# Mutating a minibinder against a MaoC domain dehydratase

The surface this binder covers on its target, a MaoC domain protein dehydratase, is a mostly helical patch where small aliphatic side chains and a proline lie among acidic residues. All structures here are computed, and every change in binding is a prediction rather than a measurement.

Target sequence: MSTPSGPSSSPSADAFPVPADERSFEDYRPGAVYEFGSVTVSEEEIIVFASRYDPQSFHVDPVAAVQGPFGGLVASGWHTCALMMRQFAEHYLPTAASLGSPGVDEVRWLKPVRPGDRLHLRLEVLDTRLSRSDPRRGIVRTFAELVDELGEPVLSMTVVSLMRSREGAGEQPASPPASG

Starting binder, 93 residues: MAELLLEYLKKFKKKVKRRLEGMLEESRRSGSEEDREKLEKVAEGYLALYQRLERHVRRKYDPRTELGRQKLEEIEEIQDYLREMLRIVRASR

Structure prediction before any mutation:
């Protein structure tokens, strides 16, 4: 798997520096960039997902799809969102401190996803702030891209994540990561 | 999960049969070699698809279970249909 070039302003890291069960709001720092995860999308996965959730012909019928607008079978855009979210949850979100999400600010489907495509997650922490009404809670906005082997985004999403703060709870901050 | 693929196989089989029977009727009505060649190519495409689905099912599911057996039976039925369609189309040159 090739890693695309990161933003020129911040070097990327290939792992979050704090274990998932120890992460809290303070570990998410604006400007930090990560690239991690890997998923290959199979024809069968595309068909099964779409047969339930987005049963358009070019998502469920590989033969008819050849004559369709994409020239072949492509994954549902909603399947691509699910693939991004799996990588986001597995590699980035805290497991203990997560408080869910009120939504996303934007989703863009930028390039078709086809059987056999290899994709990985690239993301940047945009900004963070404590809740004004409850400083035990923080808000982290993340720009996330699922990218192909050429480094081109197939999906971009700005995710709003809610999570517990250590400092608002009076607990000691986690130790800084050794690198990155 | 296992139920989703079986549901797909049952439902999609009907769609494939309907499409190919419609194409066969159109080919016979027109007498067009282009329509006959298109039907042959589409039928070959579906046969190849079901061969890939069969490999997937044999890799992921135990054929001795009821659900594994049902998936393979659906695939075999439509493969037999597709082979017969191809025989008909190729004989009608």
């Amino acid at each position: 798997m090739s890693t695309p070039s990161g933003p020129s302003s911040s070097p990327s890291a290939d792992a979050f520096p704090v274990p998932a069960d120890e992460r809290s709001f303070e570990d998410y720092r604006p400007g930090a960039v990560y690239e991690f995860g890997s998923v290959t999308v199979s024809e069968e996965e595309i068909i099964v997902f779409a047969s339930r959730y987005d049963p358009q012909s070019f998502h469920v019928d590989p033969v008819a799809a050849v004559q369709g607008p994409f020239g072949g079978l492509v994954a549902s855009g909603w399947h691509t969102c699910a693939l991004m979210m799996r990588q986001f949850a597995e590699h980035y979100l805290p497991t203990a401190a997560s408080l869910g999400s009120p939504g996303v600010d934007e989703v863009r489907w930028l390039k078709p996803v086809r059987p056999g495509d290899r994709l990985h997650l690239r993301l940047e922490v945009l900004d963070t702030r404590l809740s004004r009404s409850d400083p035990r809670r923080g808000i982290v906005r993340t720009f996330a891209e699922l990218v192909d082997e050429l480094g081109e985004p197939v999906l971009s999403m700005t995710v709003v994540s809610l999570m517990r703060s250590r400092e608002g709870a009076g607990e000691q901050p986690a130790s800084p990561p050794a690198s990155g | 999960m296992a139920e989703l693929l079986l549901e797909y196989l049952k439902k999609f089989k009907k769609k494939v049969k309907r499409r190919l029977e419609g194409m066969l009727e159109e080919s016979r009505r027109s007498g067009s070699e282009e329509d006959r060649e298109k039907l042959e190519k589409v039928a070959e495409g579906y046969l190849a698809l079901y061969q890939r689905l069969e490999r997937h099912v044999r890799r992921k599911y135990d054929p001795r279970t009821e659900l594994g057996r049902q998936k393979l039976e659906e695939i075999e039925e439509i493969q037999d249909y597709l082979r017969e369609m191809l025989r008909i189309v190729r004989a009608s040159r």

On the binder's first helix, Leu4 and Leu5 meet target Val48, while Tyr8 rests against target Ile47 and Ser51 and hydrogen-bonds to the backbone of target Val60. The second helix reaches from target Asp61 to target Glu43 and Glu44. Below, residues belong to the binder unless marked as the target's, and the baseline is the best design so far.

## Trial 1

p.Arg19Ser + p.Tyr46Phe is predicted to weaken binding greatly. In the baseline, Arg19 lies against target Ala64, and Tyr46 contacts target Val63 and hydrogen-bonds to target Asp61. The variant has no reliable pose. Phenylalanine lacks the hydroxyl for that bond, though shortening Arg19 may also contribute.

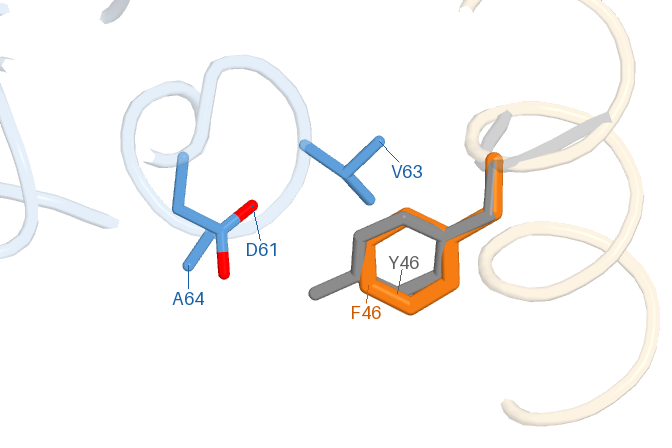
p.Tyr46Phe laid onto the baseline pose, with the old side chain gray, the new one orange, and target Asp61, Val63 and Ala64 blue. Only one of the repeated predictions is pictured each time, with dashes for its possible hydrogen bonds; some don't hold up in repeat predictions, and the text doesn't count them.

## Trial 2

The p.Met1Gln + p.Val42Thr variant's modelled engagement with the target likely intensifies. Position 1 makes no lasting contact either way, and position 42, on the second helix, only grazes target Val63 before and after. The contacts do not explain the gain. Both mutations enter the baseline.

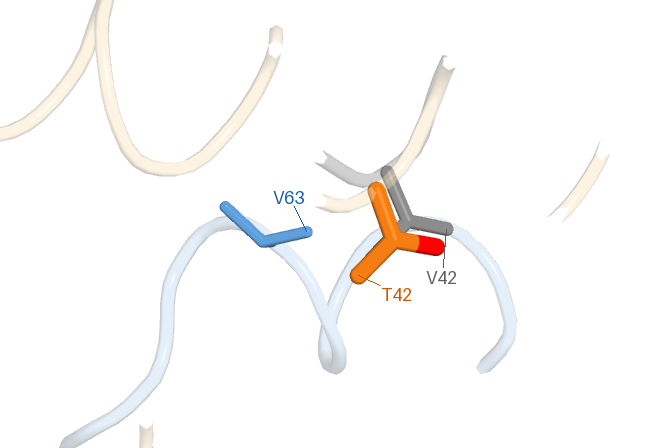
p.Val42Thr beside target Val63.

## Trial 3

In this model, p.Leu5Phe + p.Phe12His + p.Leu53Met appears to leave the binder much worse at binding the target. Leu5 sits against target Glu44 and Val48, Phe12 against target Asp61, and Leu53 has no stable partner. The variant cannot be placed with confidence, and no single mutation can be blamed.

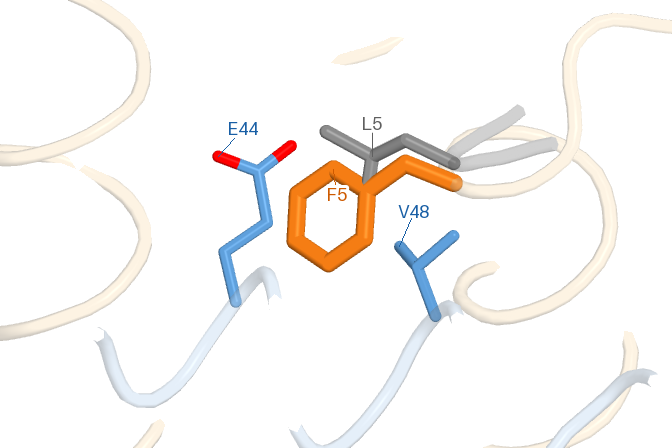
p.Leu5Phe with target Glu44 and Val48.

## Trial 4

With p.Lys15Leu + p.Tyr46Glu, the binder is expected to bind far less tightly. Lys15 has no persistent contact to lose, but glutamate at 46 puts a negative charge where tyrosine bonds to target Asp61. Repulsion plausibly explains why no dependable pose emerges.

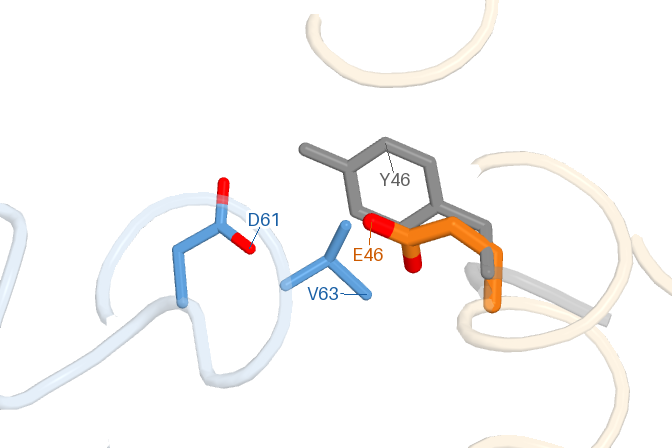
p.Tyr46Glu with target Asp61 and Val63.

## Trial 5

p.Phe12Ile + p.Lys60Leu weakens predicted binding. Position 12 loses target Asp61 and position 60 loses its faint touch on target Glu44, although Tyr8 gains packing against target Val60. The shorter, branched isoleucine may not reach the surface that the ring covers.

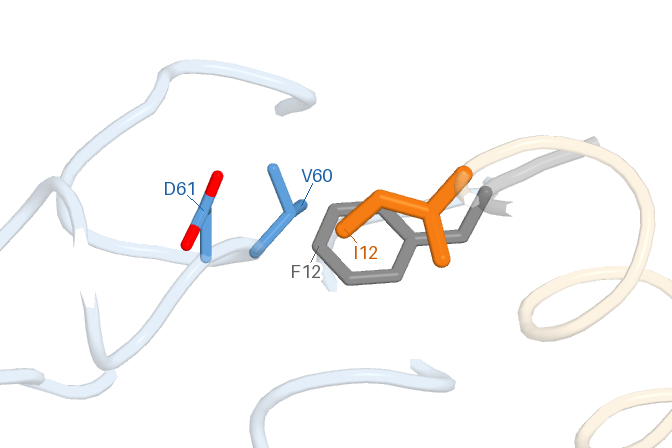
p.Phe12Ile near target Val60 and Asp61.

## Trial 6

Computed engagement likely strengthens in the p.Leu5Phe + p.Ser27Phe + p.Leu49Phe variant. Leu49 touches only target Pro62, whereas Phe49 also spans target Glu43 and Ile47. Phe5 keeps leucine's partners, and position 27 stays off the interface. Elsewhere, target Glu44 gains a salt bridge from Lys60 and a hydrogen bond and packing from Tyr61, while Leu4 leaves target Arg52. The broader reach of Phe49 is a plausible contributor, but it is not isolated. All three mutations carry forward.

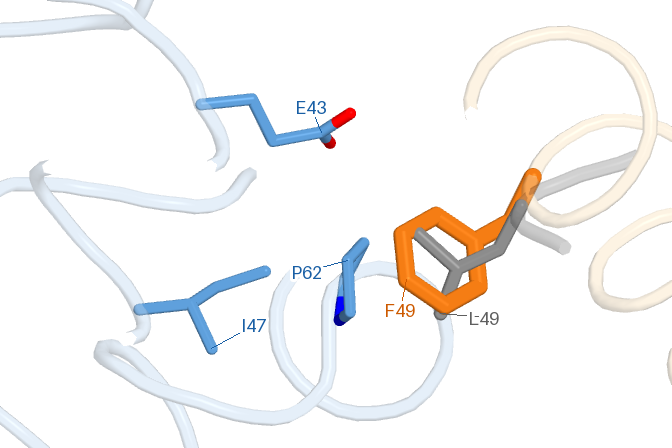
p.Leu49Phe among target Glu43, Ile47 and Pro62.

## Trial 7

p.Phe5Arg + p.Phe12Tyr + p.Arg19Phe appears to give a much poorer binder in the model. No trustworthy pose remains. Arginine brings charge to the contact with nonpolar target Val48, tyrosine adds a hydroxyl to the ring on target Asp61, and Phe19 replaces a side chain that only skims the region around target Ala64. Any of these could contribute.

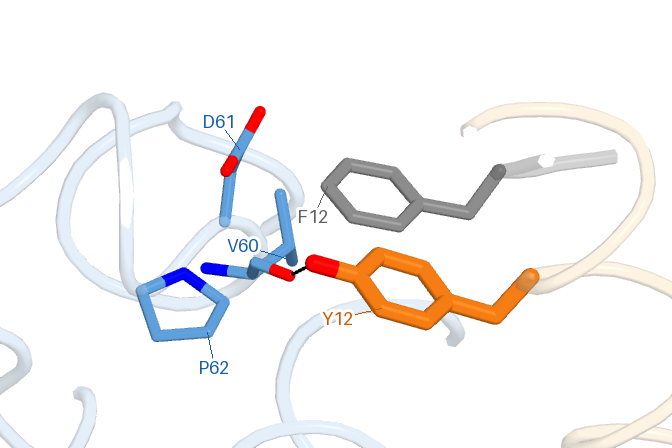
p.Phe12Tyr with target Val60, Asp61 and Pro62.

## Trial 8

With p.Leu4Gln + p.Arg52Val + p.Lys60Leu, much looser binding is expected. The mutations remove the charges behind the salt bridges from Arg52 to target Glu43 and from Lys60 to target Glu44, and offer target Val48 a polar partner. The pose is uncertain, perhaps because both charge pairing and nonpolar packing suffer.

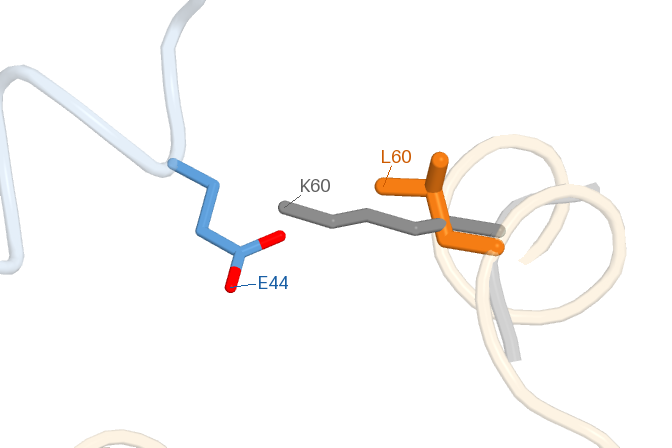
p.Lys60Leu laid onto the baseline pose beside target Glu44.

## Trial 9

p.Phe12His + p.Glu66Pro sharply weakens computed binding. Histidine replaces the ring on target Asp61 with a smaller, more polar one, and the variant finds no convincing pose. Glu66 has no regular target contact, but proline could disturb the third helix, where it sits.

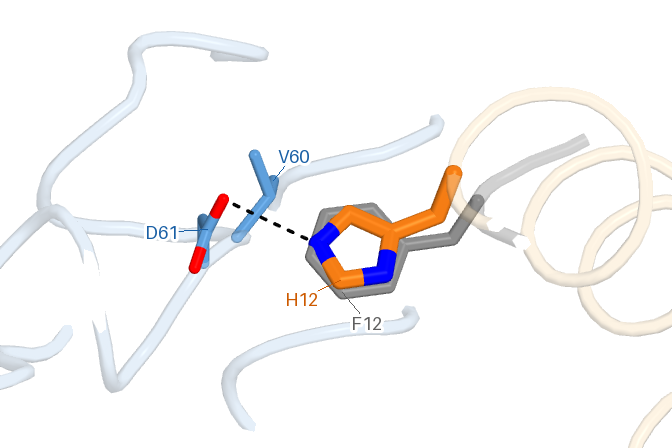
p.Phe12His near target Val60 and Asp61.

## Trial 10

The p.Phe5Asp + p.Tyr46Arg + p.Arg52Lys variant's predicted engagement likely fades steeply. Its placement is unresolved. Aspartate could repel target Glu44 and would cover target Val48 poorly. Arg46 and Lys52 suit target Asp61 and Glu43 in charge, but may not reproduce the geometry of the contacts they replace.

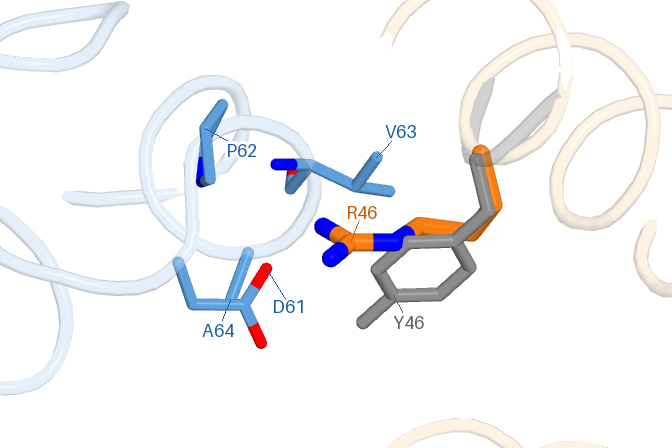
p.Tyr46Arg laid onto the baseline pose, with target Asp61, Pro62, Val63 and Ala64.

## Trial 11

In this model, p.Leu53Met + p.His56Val appears to leave the binder better at binding the target. Met53 settles against target Glu43, which leucine only brushes, perhaps because methionine is longer and more flexible. Val56 still packs against target Glu44 without histidine's hydrogen bond. Lys15 gains a salt bridge to target Asp61, while Tyr61 stops packing against target Glu44. The pair joins the baseline.

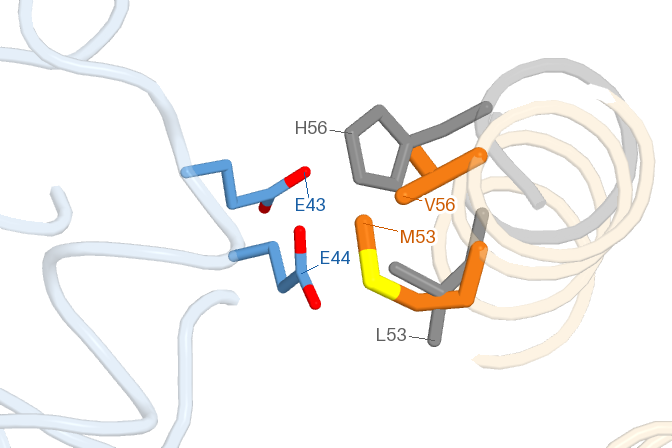
p.Leu53Met + p.His56Val with target Glu43 and Glu44.

## Trial 12

With p.Leu67Val + p.Glu73Gln, the binder is expected to bind about as tightly. Both positions lie on the third helix, with no sustained target contact before or after. The baseline is unchanged.

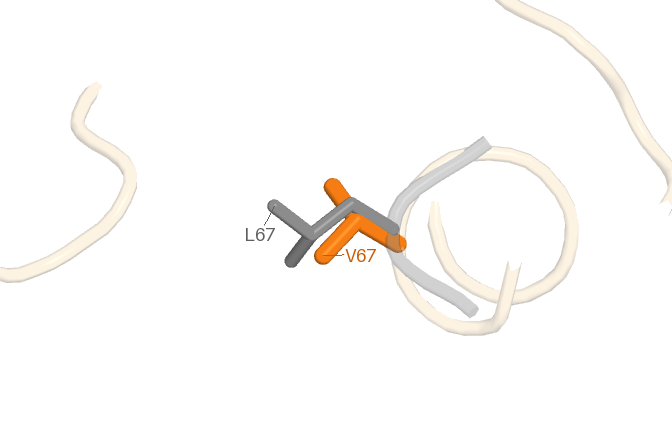
p.Leu67Val, with no target residue close enough to draw.

## Trial 13

p.Gly45Trp + p.Met53Asn is predicted to weaken binding severely. Gly45 just reaches target Val63, so tryptophan may be too bulky there, while the shorter, polar Asn53 may give up packing against target Glu43. There is no reliable pose to check either idea against.

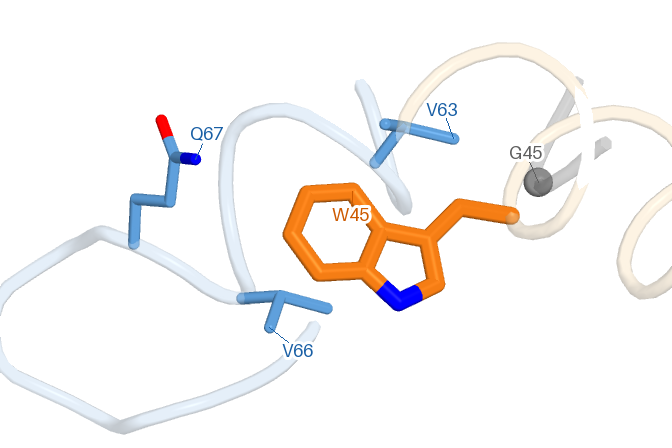
p.Gly45Trp with target Val63, Val66 and Gln67.

## Trial 14

For p.Phe12Ile + p.Lys60Arg, modelled engagement likely falls a long way. The binder adopts a different pose. Position 12 moves from target Asp61 to target Gly31 and Ala32. Position 60 trades its salt bridge with target Glu44 for one with target Asp127, and lies against the like-charged target Arg141. The shift suggests that the original site is no longer preferred.

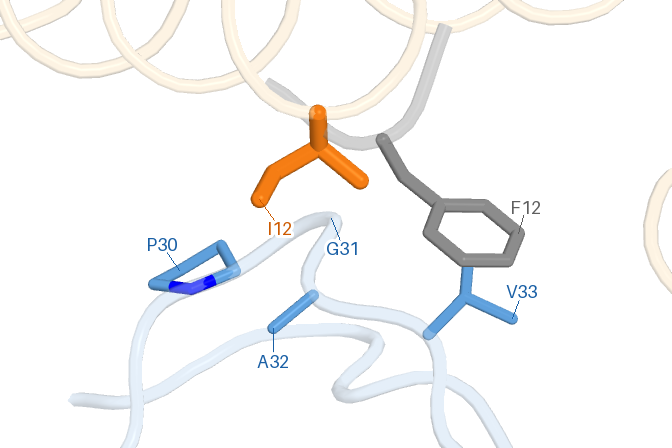
p.Phe12Ile with the old binder laid onto the new pose, near target Pro30, Gly31, Ala32 and Val33.

## Trial 15

As modelled, p.Phe5Lys + p.Phe49Tyr seems to make the binder far worse at binding. Tyr49 keeps phenylalanine's partners, but Lys5 loses target Glu44 and Val48. The Tyr8 hydrogen bond, Lys15 salt bridge and Met53 packing also disappear, while Ala2 picks up target Glu45 and Leu4 target Glu44. The contacts point toward position 5, without clearing the new hydroxyl at 49.

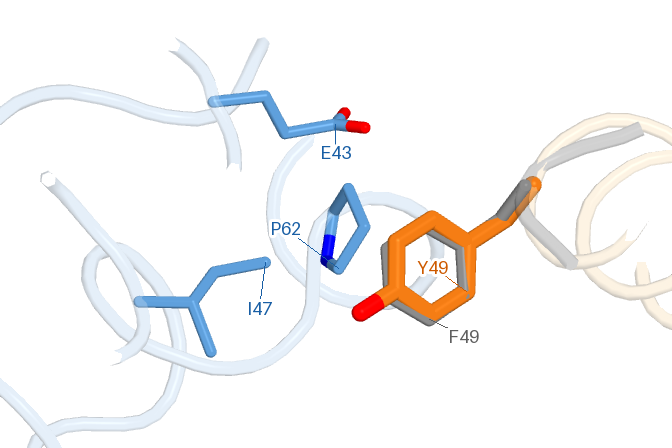
p.Phe49Tyr among target Glu43, Ile47 and Pro62.

## Trial 16

With p.Thr42Val + p.Val56His, the binder is expected to bind less tightly. Both mutations restore starting residues. Position 42 still grazes target Val63, while target Glu44 regains the His56 hydrogen bond and Tyr61 packing. At least one of Thr42 and Val56 therefore seems useful, for reasons the contacts do not reveal.

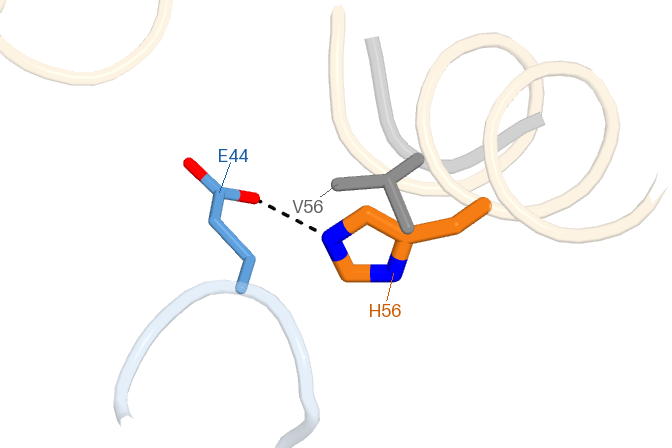
p.Val56His beside target Glu44.

## Trial 17

p.Phe12His + p.Ser92Ala + p.Arg93Ala weakens predicted binding. His12 still lies against target Asp61, but Lys15 loses its salt bridge there, while Arg19 gains packing against target Ala64. Positions 92 and 93 stay off the interface, making histidine the likelier, though unproven, cause.

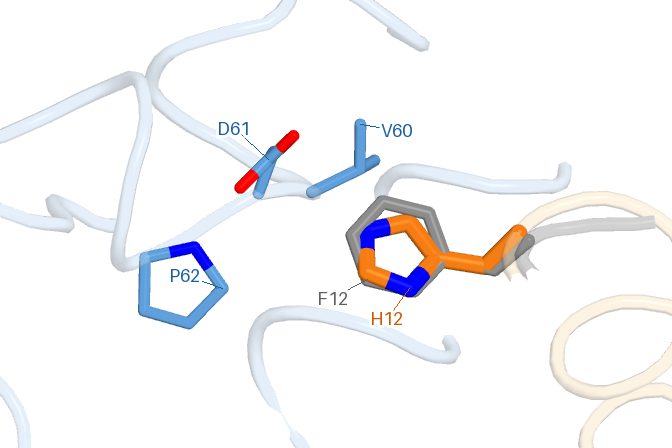
p.Phe12His with target Val60, Asp61 and Pro62.

## The final design

The best design is the trial 11 variant: QAELFLEYLKKFKKKVKRRLEGMLEEFRRSGSEEDREKLEKTAEGYLAFYQRMERVVRRKYDPRTELGRQKLEEIEEIQDYLREMLRIVRASR

It carries p.Met1Gln + p.Leu5Phe + p.Ser27Phe + p.Val42Thr + p.Leu49Phe + p.Leu53Met + p.His56Val. Its interface is confidently modelled, and its predicted binding is far better than the starting design's.

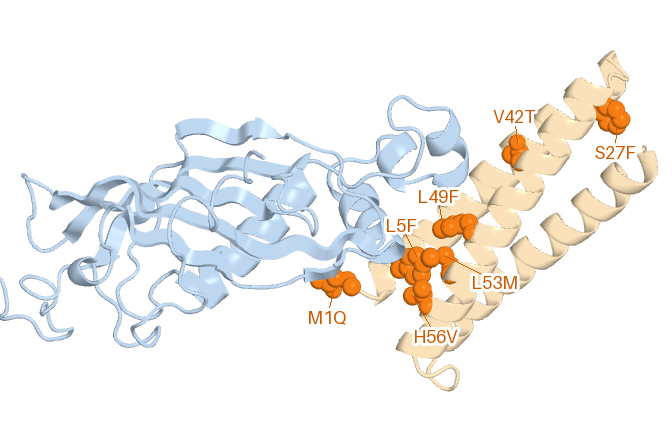
The final complex, with the target pale blue, the binder pale orange, and side chains that differ from the start as orange spheres.

## What this target wants

The predictions favor nonpolar and aromatic packing from two helices. On the first, Leu4 and Phe5 cover target Val48, Tyr8 meets target Ile47, Ser51 and Val60, and Phe12 rests on target Asp61. On the second, Phe49 spans target Glu43, Ile47 and Pro62, with Met53 and Val56 against target Glu43 and Glu44.

They also favor a polar partner for each contacted acid: Tyr46 and Lys15 for target Asp61, Arg52 for target Glu43, and Lys60 for target Glu44. An extra hydrogen bond, such as that of His56, does not guarantee a gain.

The predictions disfavor charge at position 5, every tested replacement of Phe12 or Tyr46 and, on thinner evidence, bulk at Gly45, polar residues at 4 and 53, and removal of the salt bridges at 52 and 60. Because mutations always come in groups here, each single-position preference remains an inference.